Scientist: The target is a bacterial 8-oxo-dGTP diphosphatase, and the binder is a nanobody, numbered sequentially.

Target: MPITVTAAVIIDENKRLFLAKRKKNDTLGGFWEFPGGKLEPGEKPDKCLEREIKEELDFEIRAKAPFNFSYFEYGNKKILLLAYLCEYISGEARALECDDFGFFEKNDIASSKMPIAPADVALLNEIIERGLIK

Starting nanobody: QVQLVESGGGLVQAGGSLRLSCAASGSIDPSGSRGWYRQAPGKQRELVATIFDDGEAEYADSVKGRFTISRDNAKNTVYLQMNSLKPEDTAVYYCRHSEFIDYILVKYWGQGTQVTVSS

Here is the predicted structure of the unmutated complex.
């Protein structure tokens, strides 16, 4: 059975995408990803995402609508990534459980200085192909 | 095209109350978020209160316990009940509606209504 992981698609007024950098010592340390986290038993995915963002980054979002999902395998580890369109509500982000974060344009994301977690690439490509970020 | 019209602002003495209304015209998504923001002279616009489609609300710390946001979806109207007003609450209050249209968050703003709290 795949592990279900929620992912927040947060795009600001300047059409930039929010991404977070995994801690150096974690699996895929230094890779950038959609913020989010593993779905807990009995938890609704939208509420899971809102909880995870508060825990990791200390700001408030609302998961408003499904964006898409993506299936990915890291060897024998199977990930089902559930992405939601999110509205930023309040607070200032802080790196509580990540090494860095920010809002990025296509050119930033294409940089070799910003490796993207493999499981997140398909959804990121769709965001770019739809013209949702500049 | 959605239009938002605020009303209910005015001059009030400290400790008094006001009720702001924001009527939306046009076709709005009832699942959208509605909220109130305010801007005092020389300051940035700040969140006051937001209410979601499920009735949950979030408030700025500075207004918790004094302000109550509510919505009447049948009238496409949101309200902000402001009690125990302080001079610090003096600002132009803007109503906002937000919804996703084709994966894009679209935000609509009202023209603003002045609230002035005299000491």
């Amino acid at each position: 059975m795949p592990i279900t992981v929620t992912a927040a698609v947060i795009i600001d007024e300047n059409k930039r995408l929010f991404l977070a950098k995994r801690k150096k010592n974690d699996t895929l340390g230094g890779f950038w990803e959609f913020p989010g986290g593993k779905l807990e038993p009995g938890e609704k995915p939208d509420k899971c995402l809102e909880r995870e963002i508060k825990e990791e980054l200390d700001f408030e979002i609302r998961a408003k609508a499904p964006f898409n999902f993506s299936y990915f395998e890291y060897g024998n580890k199977k990930i089902l990534l559930l992405a939601y369109l999110c509205e930023y509500i309040s607070g200032e982000a802080r790196a509580l459980e990540c090494d860095d974060f920010g809002f990025f344009e296509k050119n930033d994301i294409a940089s070799s200085k910003m490796p993207i977690a493999p499981a997140d690439v398909a959804l990121l490509n769709e965001i770019i192909e739809r013209g949702l970020i500049k | 095209q959605v239009q938002l019209v605020e009303s209910g602002g005015g001059l009030v003495q400290a400790g008094g109350s006001l009720r702001l209304s924001c009527a939306a015209s046009g076709s709005i998504d009832p699942s959208g978020s509605r909220g109130w923001y305010r801007q005092a002279p020389g300051k940035q616009r700040e969140l006051v209160a937001t209410i979601f489609d499920d009735g949950e609300a979030e408030y700025a710390d500075s207004v918790k316990g004094r302000f109550t946001i509510s919505r009447d979806n049948a009238k496409n109207t949101v309200y902000l009940q402001m009690n125990s007003l302080k001079p610090e609450d003096t600002a132009v209050y803007y109503c906002r509606h937000s919804e996703f249209i084709d994966y894009i968050l679209v935000k609509y703003w009202g023209q603003g209504t002045q609230v002035t709290v005299s000491s």

Where does it sit?

Colleague: On the target's strands around Arg62, Lys64 and Glu87, reaching nearby helices and loops. All structures and outcomes here are computed, with no experimental support.

Scientist: Each step modifies the incumbent, the best design so far. Take Ser31Thr/Tyr103Gln. In CDR1, Ser31's backbone hydrogen-bonds to target Lys64. In CDR3, Tyr103 lies against target Phe67, Leu85, Arg130 and Leu132, hydrogen-bonding to Arg130. Is binding up, down or flat?

Colleague: Far down, by prediction, with no reliable pose. Losing the ring from that largely hydrophobic patch is a plausible cause, though the substitutions aren't separated.

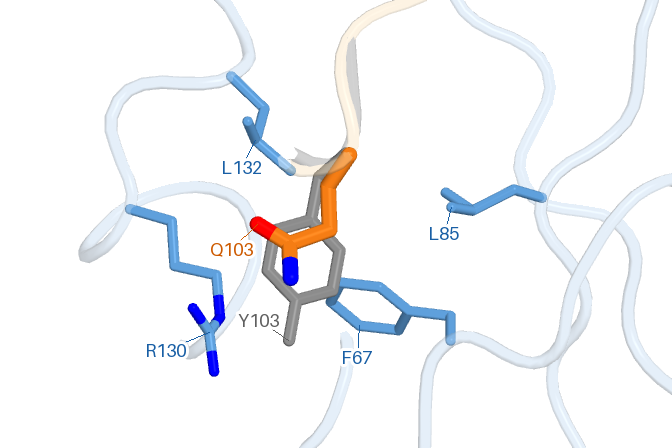
Tyr103Gln overlaid near target Phe67, Leu85, Arg130 and Leu132, with the old side chain gray, the new one orange and target residues blue. Dashes in these pictures mark polar contacts in a single prediction; some don't hold up in repeat predictions, and the text doesn't count them.

Scientist: Ser33 in CDR1 hydrogen-bonds to target Lys64 and Glu87, while Glu58 in CDR2 sits near target Glu60. Would Ser33Thr/Glu58Tyr disrupt binding?

Colleague: No, predicted binding improves, making this the incumbent. Thr33 keeps both bonds and packs against Glu87. Tyr58 covers target Glu60, Ile89 and Ser90, hydrogen-bonding to Ser90. Added packing and relief of charge repulsion may both help.

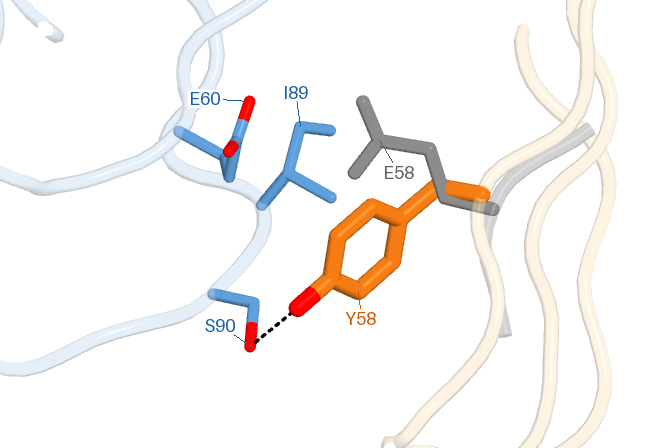
Glu58Tyr beside target Glu60, Ile89 and Ser90.

Scientist: Leu105 in CDR3 rests on target Glu87. True or false: Leu105Gly changes binding very little.

Colleague: False; modelled binding deteriorates. Gly105 makes a backbone hydrogen bond with target Ile11, and the framework gains contacts around target Ile89. But the binder's Asp53 and Asp54 lose salt bridges to Arg62 and Lys47, respectively. Removing leucine's bulk probably lets the binder shift.

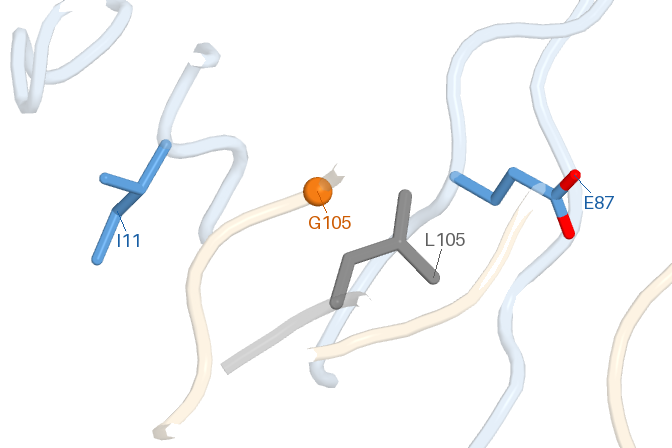
Leu105Gly with target Ile11 and Glu87.

Scientist: Asp54 in CDR2 pairs with target Lys47 and Arg62, and Tyr58 covers the Ile89 patch. Briefly, what should Asp54Ser/Tyr58Ser do?

Colleague: It's expected to diminish binding. The serines hydrogen-bond to Arg62 and Glu60, respectively, but that apparently can't replace the lost salt bridges and ring packing.

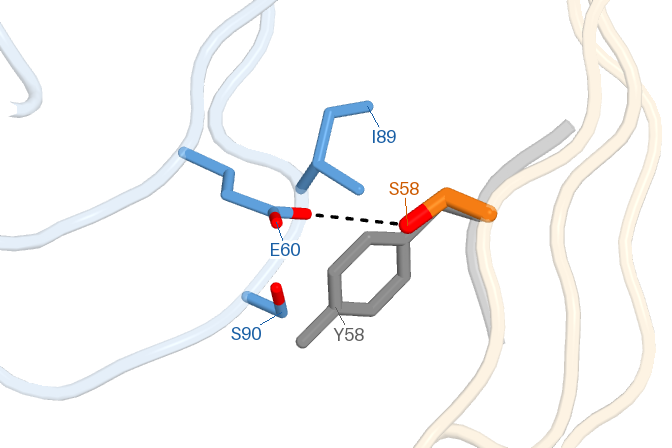
Tyr58Ser near target Glu60, Ile89 and Ser90.

Scientist: Asp53 in CDR2 forms a salt bridge with target Arg62. Is Asp53Arg a stronger binder than the incumbent?

Colleague: No, it's predicted to be much weaker, with no trustworthy placement. A long positive side chain near Arg62 and Lys64 is probably repelled.

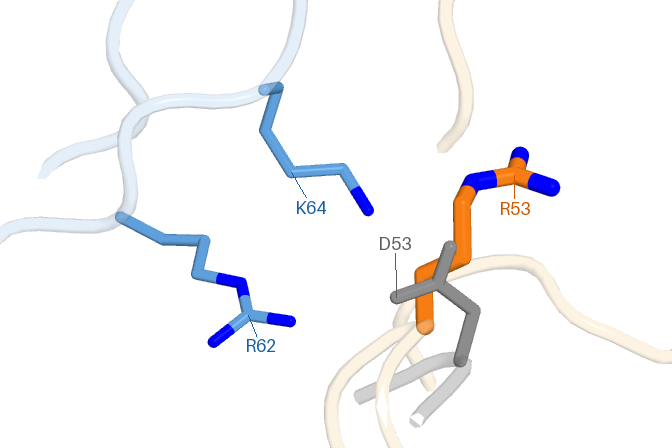
Asp53Arg overlaid beside target Arg62 and Lys64.

Scientist: Phe52 in CDR2 leans on target Arg62 and Ile89. With Phe52Gln, is binding up, down or flat?

Colleague: Up, as modelled, and it becomes the incumbent. Gln52 still lies along Arg62 and adds a hydrogen bond to Lys64, so a long polar side chain seems to suit this spot. The binder's Asp53 and Asp54 lose their bridges to Arg62, suggesting those are dispensable.

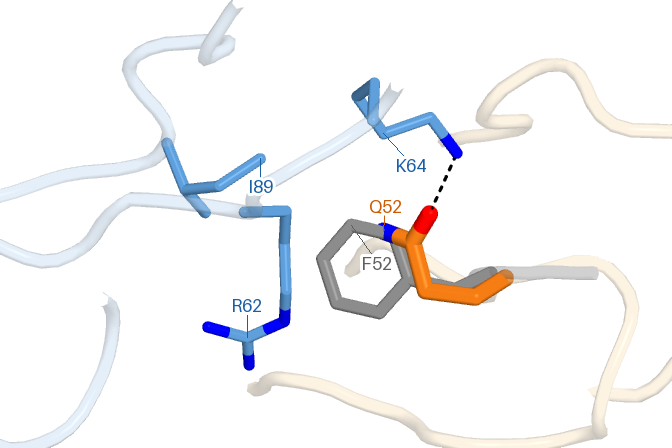
Phe52Gln with target Arg62, Lys64 and Ile89.

Scientist: Glu56 in CDR2 bridges to target Lys47 and Arg62 but also sits near target Glu50. Would Glu56Gly disrupt binding?

Colleague: No, predicted binding looks about the same, and the incumbent stays. Glycine makes no lasting contact. Perhaps glutamate's attraction and repulsion roughly cancel.

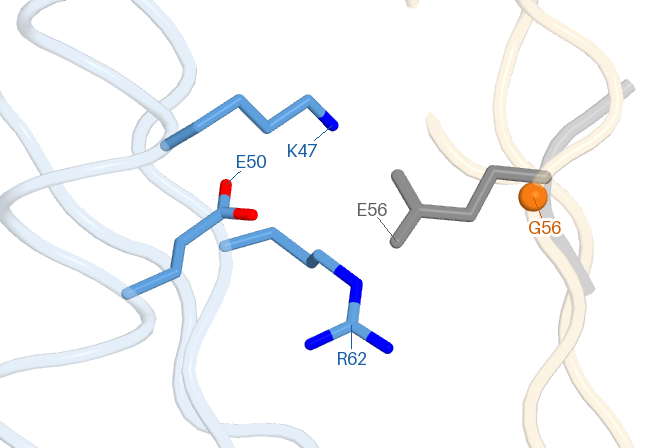
Glu56Gly near target Lys47, Glu50 and Arg62.

Scientist: In CDR3, Phe100 nestles against target Lys64, Leu85 and Cys86, while Asp102 has no consistent partner. True or false: Phe100Asn/Asp102Met changes little.

Colleague: False; computed binding deteriorates sharply, and no convincing pose emerges. I suspect small, polar asparagine can't fill the ring's place, but Met102 could contribute.

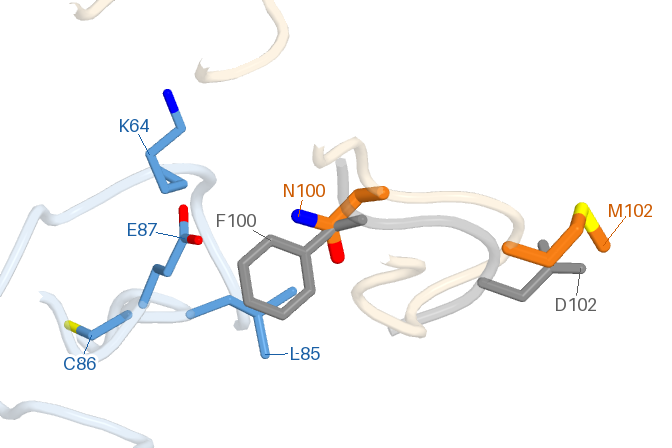
Phe100Asn/Asp102Met overlaid near target Lys64, Leu85, Cys86 and Glu87.

Scientist: Tyr58 sits on target Glu60, Ile89 and Ser90, and Lys107 in CDR3 pairs with target Glu13. What's the expected effect of Tyr58Asn/Lys107Asn?

Colleague: It's expected to weaken binding. Asn58 retains Ile89 contact and the Ser90 hydrogen bond but covers less surface, and Asn107 loses the salt bridge. Either loss could be responsible.

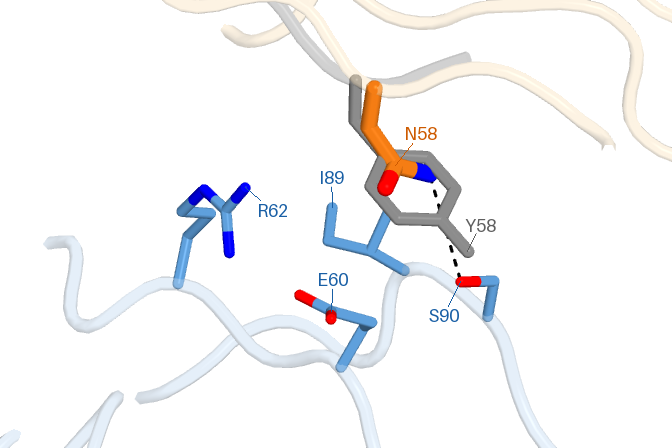
Tyr58Asn beside target Glu60, Arg62, Ile89 and Ser90.

Scientist: Back to Phe100, against target Lys64, Leu85 and Cys86. Does Phe100Met alone give a stronger binder?

Colleague: No, a far weaker one in the prediction. The nanobody adopts a different pose, with Met100 against target Arg22 and Asp26. Hydrophobicity alone seems insufficient; the flat, rigid ring probably anchors the loop.

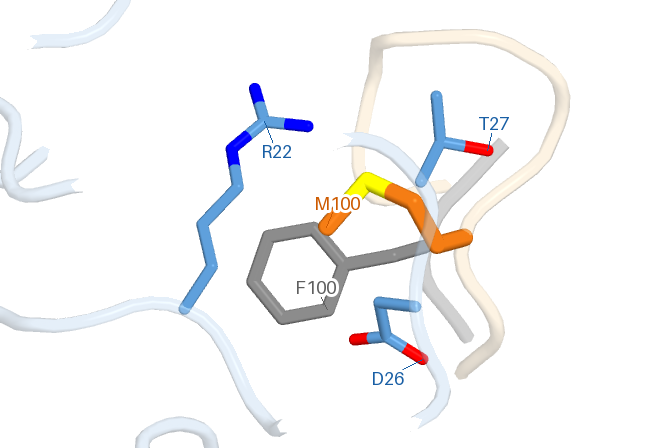
Phe100Met in an overlay with target Arg22, Asp26 and Thr27.

Scientist: Gln52 touches target Arg62 and Lys64, and Ser98 in CDR3 hydrogen-bonds to target Glu87. Up, down or flat for Gln52Glu/Ser98Asn?

Colleague: Predicted binding goes steeply down. Yet Glu52 forms salt bridges with Arg62 and Lys64, and Asn98 keeps the Glu87 bond and adds packing. These contacts don't explain the drop.

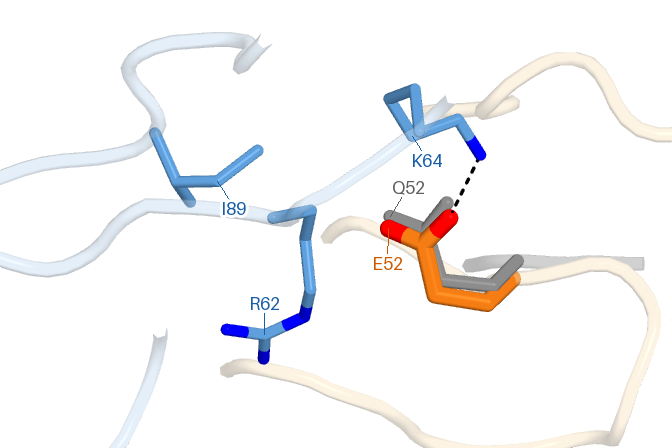
Gln52Glu with target Arg62, Lys64 and Ile89.

Scientist: Tyr103 occupies the target's Phe67, Leu85, Arg130 and Leu132 patch. Would Tyr103Asp disrupt binding?

Colleague: Yes, severely, according to the prediction, which finds no dependable pose. Aspartate could in principle pair with Arg130, but a short, charged side chain likely suits the hydrophobic neighbours poorly.

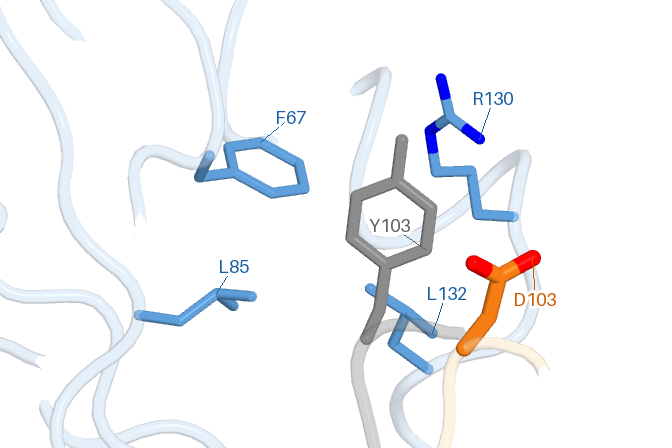
Tyr103Asp overlaid on target Phe67, Leu85, Arg130 and Leu132.

Scientist: Gln52 lies along target Arg62 and bonds to Lys64. True or false: Gln52Ala makes little difference.

Colleague: False; modelled binding falls heavily, leaving the pose uncertain. Alanine is presumably too short to pack against Arg62 as both phenylalanine and glutamine do, and it can't bond to Lys64.

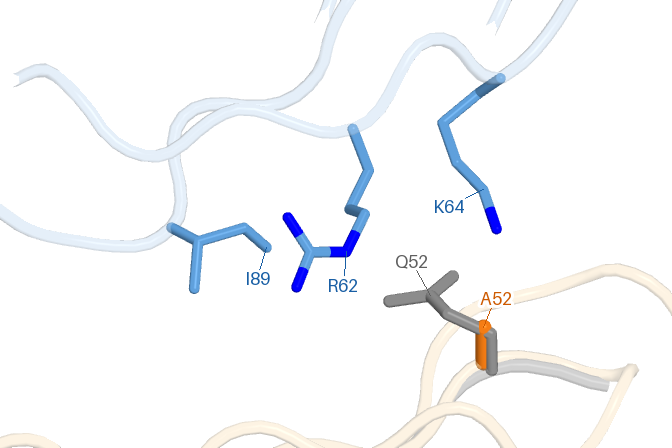
Gln52Ala overlaid near target Arg62, Lys64 and Ile89.

Scientist: Gly32 in CDR1 only grazes target Lys64, as Thr50 in CDR2 does target Ile89. What do you expect of Gly32Gln/Thr50Glu?

Colleague: Greatly diminished binding is expected. Gln32 still just brushes Lys64, while Glu50 bridges to Arg62. Despite new bonds elsewhere, the binder's Ser31 and Gln52 lose their hydrogen bonds to Lys64, and Thr33 loses its bond to Glu87. The larger side chains may unsettle that network.

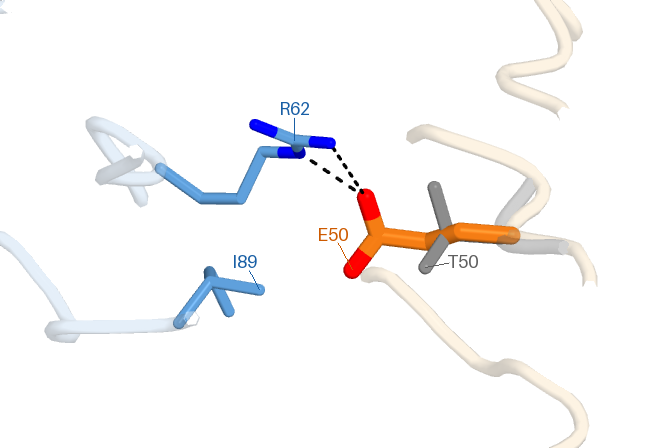
Thr50Glu in an overlay with target Arg62 and Ile89.

Scientist: With Gln52 meeting target Arg62 and Lys64, and Tyr103 on the Phe67 patch, is Gln52Leu/Tyr103Leu stronger than the incumbent?

Colleague: No, it's predicted to be far weaker and has no credible pose. Leucine offers neither glutamine's hydrogen bond nor tyrosine's ring and hydroxyl, and either change might account for it.

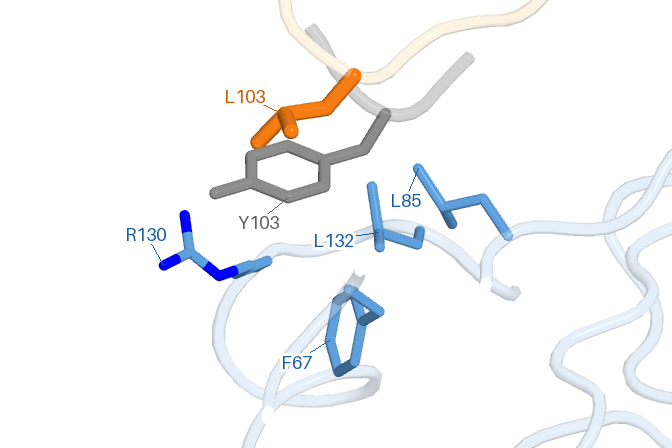
Tyr103Leu overlaid beside target Phe67, Leu85, Arg130 and Leu132.

Scientist: Which design comes out best overall?

Colleague: The one carrying Ser33Thr/Phe52Gln/Glu58Tyr. Its predicted binding is far better than the starting design's, with moderate confidence in the interface.

Its sequence: QVQLVESGGGLVQAGGSLRLSCAASGSIDPSGTRGWYRQAPGKQRELVATIQDDGEAYYADSVKGRFTISRDNAKNTVYLQMNSLKPEDTAVYYCRHSEFIDYILVKYWGQGTQVTVSS

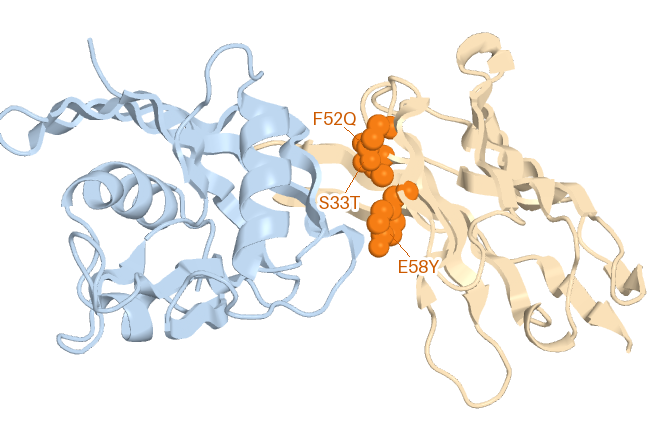
The final complex, with the target pale blue, the binder pale orange and side chains that differ from the start as orange spheres.

Scientist: So what does this target want from a binder?

Colleague: The predictions favor two aromatic anchors in CDR3: Phe100 against target Lys64, Leu85 and Cys86, and Tyr103 on the Phe67 patch. They favor hydrogen bonds to target Lys64 and Glu87 from the binder's Thr33, Gln52 and Ser98, supported by Leu105's bulk and Arg96's salt bridge to Glu87. Tyr58 seems to suit the target's Ile89 patch, though it never changes alone, while Glu56 looks optional.

They argue against replacing either anchor ring, shrinking positions 52 or 105, putting arginine at 53, or enlarging 32 and 50 together. Extra salt bridges to target Arg62 are no guarantee of better predicted binding.